# Antibody Fv design against the Trm112p-like protein

Target, Trm112p-like protein: MRLITHNMLSCNIKGVTNGFPLKIEAEKVIEKEVDFNPEFLRHMFAKIEWKALVEAARSLGYAELPEDSSDATAIESSVDDESLLKKLHHALLELHLEEGALVCPETGRKFPVNKGIPNMLLHEDEV

Starting Fv, numbered sequentially along each chain: VH: EVQLLESGGGLVQPGGSLRLSCAASGFTFSDYAMSWVRQAPGKGLEWVSAISDNGVLIYYADSVKGRFTISRDNSKNTLYLQMNSLRAEDTAVYYCVKERSPDTGSSDYDQQSWGRGTTVTVSS VL: QSVLTQPPSVSEAPGQRVTIACSGSSSNIGKADVSWYQQLPGKAPTLLIYYNNKRPSGVSDRFSGSKSGTSASLAISGLQSEDEADYYCAAQKEYFGPMVFGGGTKVTVL

This is the structural model for those sequences.
């Protein structure tokens, strides 16, 4: 599972109102190269839940993202300076949670991740 | 060459069901999000549903939520739309859409592609 | 109803320039990427513009897009008879998923 997917993923258990972001319990993380697309990353920056991405990246062992959204605003102004966009690229697209769990921040319900695929299926009493 | 071939459309009574299929070729299907977009006769485009590359993220328009189910089989390169409790307002051409992928790199930015559509008619 | 407003039709003589407005809000166009689609009669839609102002490979430079605030615009210069079609704007906040279409604009070449 890549963090671009994590940034859009919430706990949908009935009655949960604060199911985002999902907490990550990482057991195995892998890296896969993805071709760099600065135009895509610049457009994605306005759409990202930044705090959730920073926290998730740290859980996968990557701590090079700016912690504050005001520091992250420099990514838009530095479109010609690709160093910040390359950090976003790496965190968003190249880190894979291969084995572990996603955890609802409200209920503590664990959704297992195996072979990079989270099982988000809800139990009958959770819908 | 990207190809998207929709099938499973037809005439159905209100309250009936249909399953649409979209056979995909010319690209690595499992790397791409997919969507369904519909167009009622003489009307504009309406987004219906989308599904992520691995099937984990699923979205529905409010007009179809609870009645339609999007799914995919990456081993068969096929996108599906199960349509239940059909209504007259569901009458449309349904287009299968290959979404853009972040994995396509910086060259000619990988583009959204549309099938030819399949027609669903809901009438008594 | 569409939450993106387009004029229902525009007309112009061959060789002239037409502009199609797409009006929205801060919650749809303001924070979203705008795309434009051409639908020739009896055909599926095709992408003309993405990321507000970018043209796919193979799309004529007679087509140009812009976005400012809560509005977007498609311009067609050097209008030709083969440009007679319906044109749709769309706004999408995420890289995939929910998309909002405008009502469409029929372009007629006089």
């Amino acid at each position: 599972m890549r963090l671009i997917t994590h940034n859009m993923l919430s706990c949908n258990i009935k009655g949960v109102t604060n199911g985002f972001p999902l907490k990550i319990e990482a057991e195995k993380v892998i890296e896969k190269e993805v071709d760099f697309n600065p135009e895509f990353l610049r457009h994605m920056f306005a759409k990202i839940e930044w705090k959730a991405l920073v926290e998730a990246a740290r859980s996968l062992g990557y701590a090079e993202l700016p912690e504050d959204s005001s520091d992250a605003t420099a990514i838009e102004s530095s479109v010609d300076d690709e160093s910040l966009l390359k950090k976003l690229h790496h965190a968003l697209l190249e880190l894979h949670l291969e084995e572990g769990a996603l955890v609802c921040p409200e209920t503590g319900r664990k959704f297992p991740v195996n072979k990079g695929i989270p099982n988000m299926l809800l139990h009958e009493d959770e819908v | 060459e990207v190809q998207l071939l929709e099938s499973g459309g037809g005439l159905v009574q209100p309250g009936g069901s249909l399953r649409l299929s979209c056979a995909a070729s010319g690209f690595t299907f499992s790397d791409y999000a997919m969507s369904w977009v519909r167009q009622a006769p003489g009307k504009g485009l309406e987004w219906v549903s989308a599904i992520s590359d691995n099937g984990v993220l699923i979205y529905y328009a409010d007009s179809v939520k609870g009645r339609f189910t999007i799914s995919r089989d990456n081993s068969k390169n096929t996108l599906y739309l199960q349509m239940n409790s059909l209504r007259a307002e569901d009458t449309a051409v349904y287009y299968c859409v290959k979404e853009r992928s972040p994995d396509t790199g910086s060259s000619d930015y990988d583009q959204q592609s549309w099938g030819r559509g399949t027609t669903v008619t809901v009438s008594s | 109803q569409s939450v993106l407003t387009q004029p229902p039709s525009v007309s112009e003589a061959p060789g002239q320039r037409v502009t199609i407005a797409c009006s929205g809000s801060s919650s749809n166009i303001g924070k979203a990427d705008v795309s434009w689609y051409q639908q020739l009669p009896g055909k599926a839609p095709t992408l003309l513009i993405y990321y507000n102002n970018k043209r796919p490979s193979g799309v004529s430079d007679r087509f140009s897009g812009s976005k400012s605030g809560t509005s977007a615009s498609l311009a067609i210069s050097g209008l030709q008879s083969e440009d007679e079609a319906d044109y749709y704007c769309a706004a999408q906040k995420e890289y995939f998923g929910p998309m909002v279409f405008g009502g469409g604009t029929k372009v007629t070449v006089l």

All structures and binding outcomes here were predicted by a model, not measured.

## Round 1

Heavy-chain Val56→Gly, in CDR-H2, gave a predicted loss. The valine had rested against target Leu9 and Pro118, whereas glycine only grazed Ile117 and Pro118. Heavy-chain Asn54 gained a hydrogen bond to the backbone of target Gly116, apparently too little to repay the missing hydrophobic packing. The starting design remained the running best.

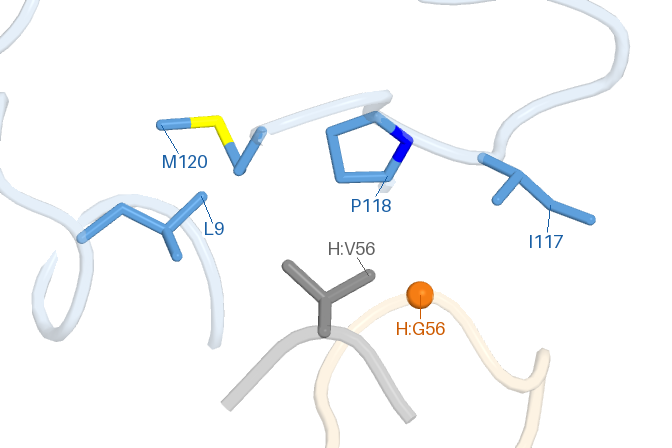
Heavy-chain Val56→Gly, with the old side chain gray, the new residue orange, and target Leu9, Ile117, Pro118 and Met120 blue. Only one of the repeated predictions is pictured each time, with dashes for its possible hydrogen bonds; the discussion ignores those that don't recur across predictions.

## Round 2

Heavy-chain Gly105→Met, in CDR-H3, left predicted binding essentially unchanged. Glycine had brushed target Asp35, Phe36 and Asn37; methionine packed against Asp35, a charged partner with little to offer a nonpolar side chain. Heavy-chain Arg100 also came near target Lys47, and repulsion may have offset any benefit. Glycine stayed.

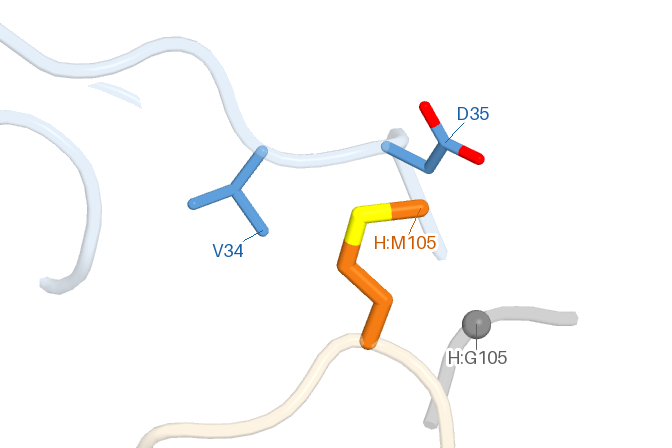
Heavy-chain Gly105→Met beside target Val34 and Asp35, with the old binder laid onto the new pose.

## Round 3

Light-chain Tyr50→Thr in the framework and Lys93→Ile in CDR-L3 together produced a large predicted loss. Tyr50 had lain at the edge of target Glu39, and the Lys93 backbone had hydrogen-bonded to target Lys47. The variant could not be placed reliably on the target and was dropped. Both new side chains branch close to the backbone and might have disturbed the local fold, but neither was tested alone.

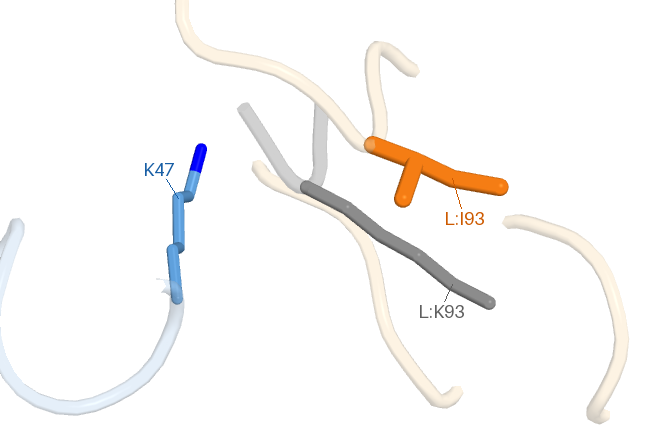
Light-chain Lys93→Ile near target Lys47.

## Round 4

Light-chain Tyr51→Leu and Lys54→Asp, both in CDR-L2, brought a large predicted loss. Tyr51 had lain across target Glu39, Phe40 and His43, while Lys54 formed a salt bridge with Glu39. No dependable binding arrangement emerged for the variant. Removing the aromatic ring and putting an acid opposite a glutamate were both plausible causes. Neither replacement was kept.

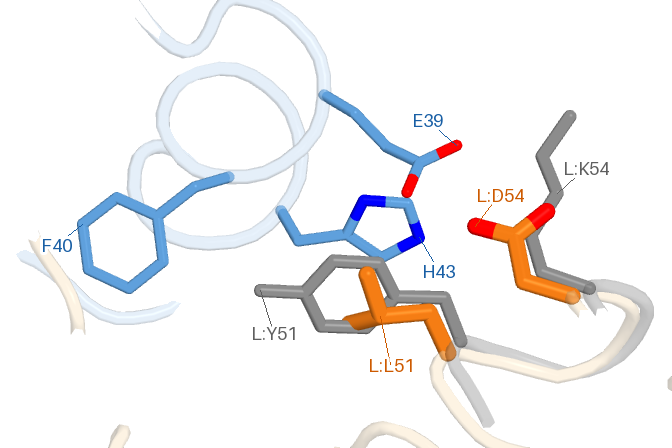
Light-chain Tyr51→Leu and Lys54→Asp, laid onto the earlier pose beside target Glu39, Phe40 and His43.

## Round 5

In CDR-L3, light-chain Glu94→Asp with Tyr95→Gly led to a predicted loss. Glu94 had packed against target Met8, and Tyr95 against the hydrophobic patch of Ile4, Met8, Phe40 and Met44. Their smaller successors scarcely reached the target. Heavy-chain Tyr59 also lost its packing with target Met8, and light-chain Tyr51 with target Glu39, although light-chain Asp33 gained a hydrogen bond to target His43. The pair probably left the patch poorly covered, and it was discarded.

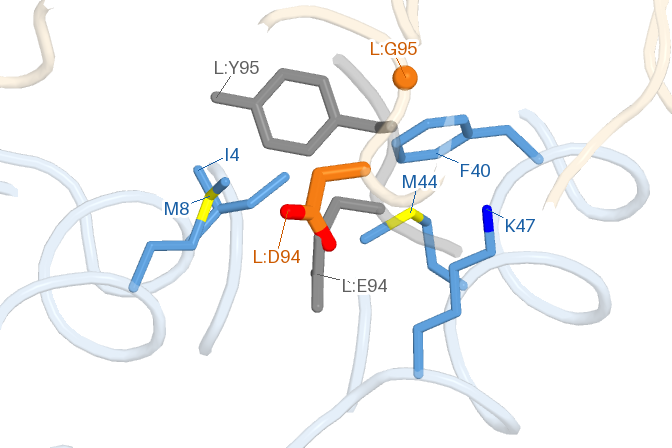
Light-chain Tyr95→Gly and Glu94→Asp with target Ile4, Met8, Phe40, Met44 and Lys47.

## Round 6

Light-chain Tyr51→Phe and Glu94→Trp yielded a predicted gain. Phe51 kept the contacts with target Glu39, Phe40 and His43 without the hydroxyl. Trp94 extended beyond target Met8 to Met44 and Lys47, whose flexible, largely nonpolar chains suit a broad ring. Light-chain Asp33 gained a hydrogen bond to target His43 and light-chain Lys93 settled against target Lys47, while heavy-chain Tyr59 lost its packing with target Met8. Both replacements entered the running best, their separate shares unresolved.

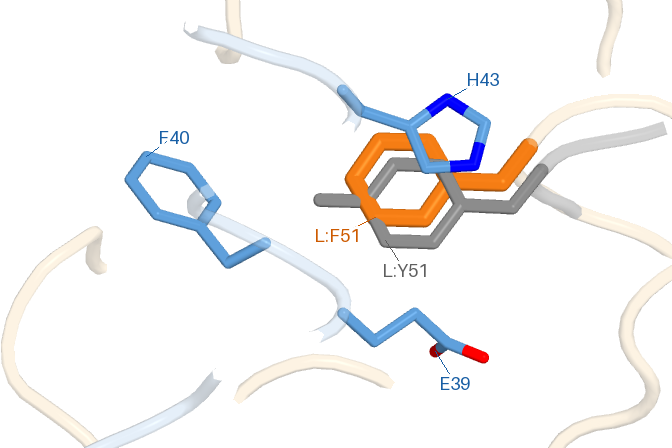
Light-chain Tyr51→Phe with target Glu39, Phe40 and His43.

## Round 7

With light-chain Trp94→Ser, the result was a predicted loss. Serine kept only a glancing contact with target Met8 and gave up Met44 and Lys47, and light-chain Lys93 no longer packed against that lysine. This single replacement showed that Trp94 mattered to the prediction, probably through the surface its ring buried. Tryptophan was retained.

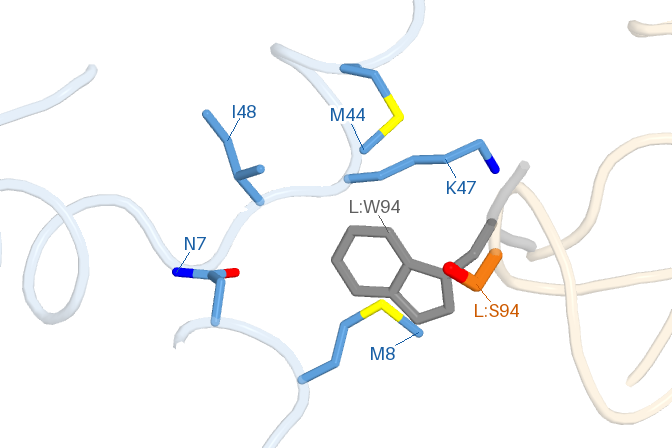
Light-chain Trp94→Ser among target Asn7, Met8, Met44, Lys47 and Ile48.

## Round 8

Heavy-chain Gln111→Arg, in CDR-H3, came out as a predicted gain and joined the running best. Neither residue touched the target consistently, so the contacts did not explain the improvement.

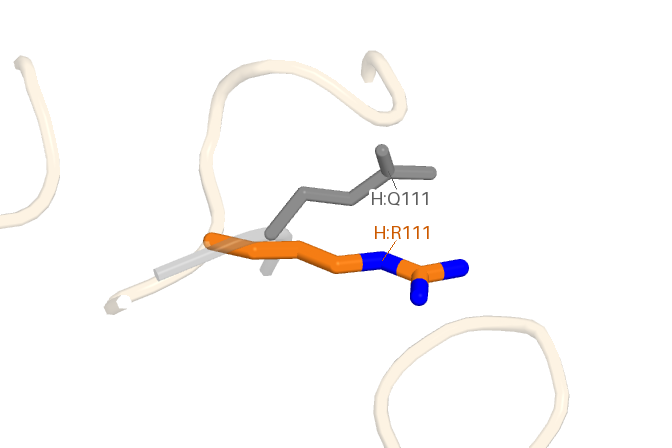
Heavy-chain Gln111→Arg, with no target residue close enough to be drawn.

## Round 9

Light-chain Asp33→Asn in CDR-L1, combined with Phe51→Arg and Lys93→Met, caused a large predicted loss. Asp33 had held target His43 by a hydrogen bond and Lys47 by a salt bridge, Phe51 had covered the target helix around Phe40, and Lys93 had also engaged target Lys47. The variant's placement was too uncertain to read new contacts. Neutralizing the acid or forcing a charge against target Phe40 could have contributed, but the effects were inseparable. All three were dropped.

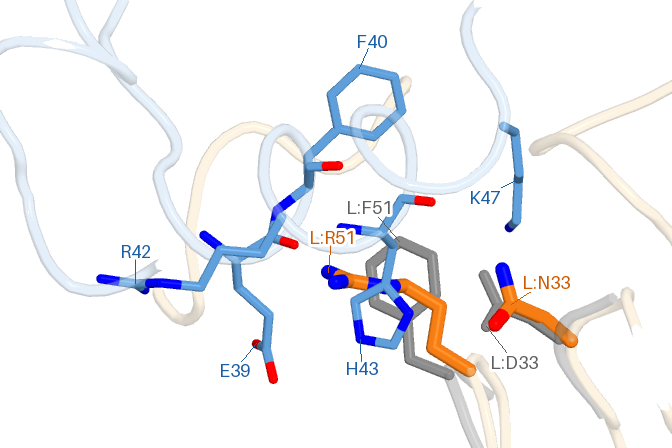
Light-chain Phe51→Arg and Asp33→Asn, laid onto the earlier pose beside target Glu39, Phe40, Arg42, His43 and Lys47.

## Round 10

Heavy-chain Asp53→Glu and Asn54→Gln in CDR-H2, with Asp103→Gly in CDR-H3, gave a predicted gain. Position 53 still only skimmed target Arg2, and position 54 shifted its faint contact from target Gly116 to Ile117. Position 103 surrendered a salt bridge with target Arg2 for a light touch on Val34. Meanwhile, heavy-chain Val56 added packing against target Thr5. The loops may have seated better, although no single replacement could be credited. All three were carried forward.

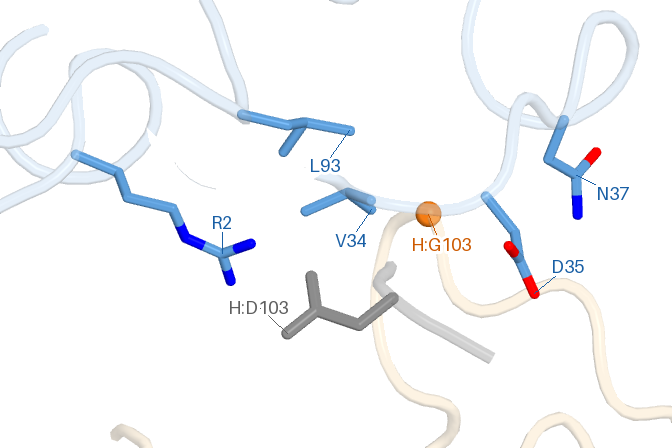
Heavy-chain Asp103→Gly with target Arg2, Val34, Asp35, Asn37 and Leu93.

## Round 11

Pairing heavy-chain Val56→Leu with Thr104→Ile resulted in a large predicted loss. Valine had fitted against target Thr5, Leu9 and Pro118, but leucine retained only Pro118. In CDR-H3, position 104 went from no steady contact to grazing target Val34. Together with round 1, this suggested a site sized for valine, though Ile104 may have shared the blame. The running best stood.

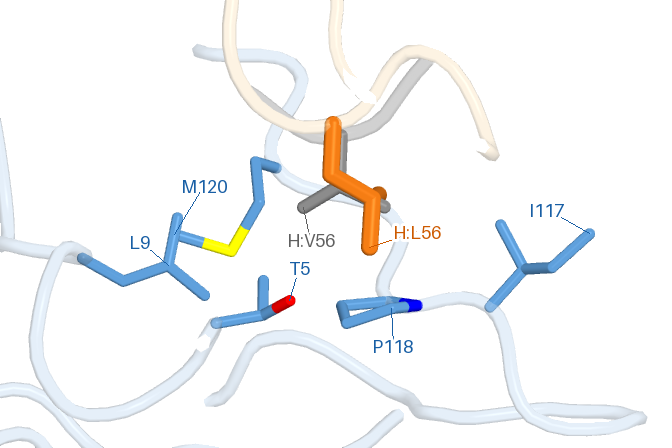
Heavy-chain Val56→Leu with target Thr5, Leu9, Ile117, Pro118 and Met120.

## Round 12

Heavy-chain Gly103→Arg and light-chain Phe51→Trp registered a large predicted loss. Where glycine had brushed target Val34, the Arg103 backbone hydrogen-bonded to target Asn37. Trp51 still met target Glu39, Phe40 and His43, but light-chain Lys54 lost its packing against Glu39. These modest changes did not account for the size of the loss; crowding by either larger residue was possible. Neither was adopted.

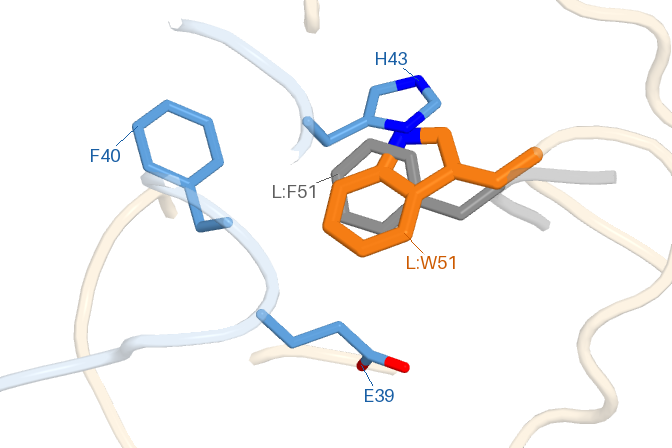
Light-chain Phe51→Trp with target Glu39, Phe40 and His43.

## Round 13

For heavy-chain Ser106→Asn with light-chain Asp33→Tyr, the outcome was a predicted loss. Position 106, in CDR-H3, lost a marginal contact with target Asp35. Tyr33 packed against target His43 and Lys47 and hydrogen-bonded to the His43 backbone, but could not keep the salt bridge to Lys47.

Nearby, light-chain Lys31 and Tyr50 picked up contacts with target Lys47 and Glu39, respectively, and light-chain Phe51 traded target Glu39 for Met44. Light-chain Lys54 lost its salt bridge and Lys93 its backbone hydrogen bond. The added contacts seemed a poor exchange for that polar network, and the pair was set aside.

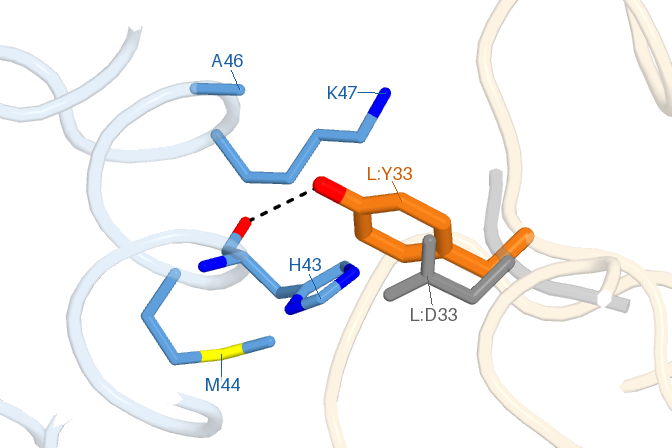
Light-chain Asp33→Tyr with target His43, Met44, Ala46 and Lys47.

## Round 14

Heavy-chain Tyr59→Leu, in CDR-H2, produced a predicted loss. In the running best, Tyr59 was again resting against target Met8; leucine made no consistent contact, probably for lack of reach. New packing between light-chain Trp94 and target Ile4 did not compensate, so tyrosine stayed.

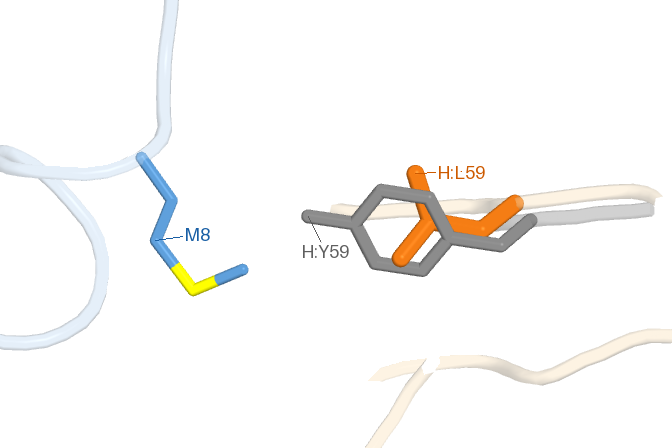
Heavy-chain Tyr59→Leu beside target Met8.

## Final design and target preferences

The best design overall came from round 10: VH: EVQLLESGGGLVQPGGSLRLSCAASGFTFSDYAMSWVRQAPGKGLEWVSAISEQGVLIYYADSVKGRFTISRDNSKNTLYLQMNSLRAEDTAVYYCVKERSPGTGSSDYDRQSWGRGTTVTVSS VL: QSVLTQPPSVSEAPGQRVTIACSGSSSNIGKADVSWYQQLPGKAPTLLIYFNNKRPSGVSDRFSGSKSGTSASLAISGLQSEDEADYYCAAQKWYFGPMVFGGGTKVTVL

It carried light-chain Tyr51→Phe and Glu94→Trp, plus heavy-chain Asp53→Glu, Asn54→Gln, Asp103→Gly and Gln111→Arg. It showed a large predicted gain over the start, with a confidently modelled interface.

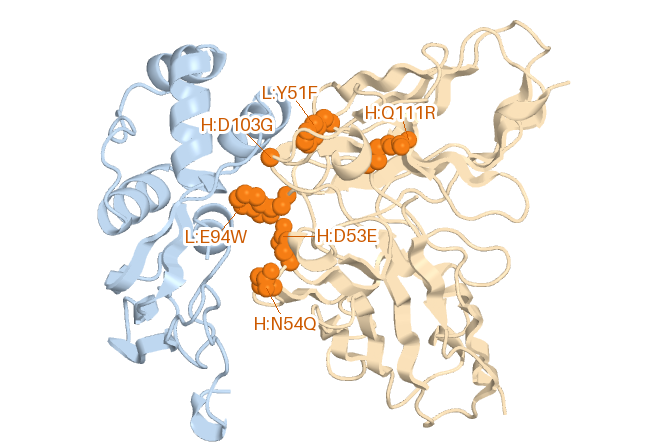
The final complex, with the target pale blue, the binder pale orange and side chains that differ from the start as orange spheres.

The predictions favored hydrophobic coverage around target Met8 and Phe40. Light-chain Trp94, Tyr95 and Phe96 supplied aromatic rings, with Trp94 reaching target Met44, Lys47 and Ile48. Heavy-chain Leu57 and Tyr59 also met target Met8, compact heavy-chain Val56 fitted against target Thr5, Leu9 and Pro118, and heavy-chain Pro102 covered target Phe40 and Leu93.

Along the target helix from Glu39 to Lys47, they favored a phenyl-sized ring at light-chain 51 between complementary charges: light-chain Lys54 for target Glu39, and light-chain Asp33 for target His43 and Lys47, supported by light-chain Lys93. The salt bridge to target Arg2 appeared dispensable.

The predictions argued against shrinking heavy-chain Val56, heavy-chain Tyr59 or light-chain Trp94. On the weaker evidence of combined replacements, they also discouraged enlarging heavy-chain Val56, stripping the ring from light-chain Tyr95, putting leucine, arginine or tryptophan at light-chain 51, and removing the charges at light-chain 33, 54 and 93.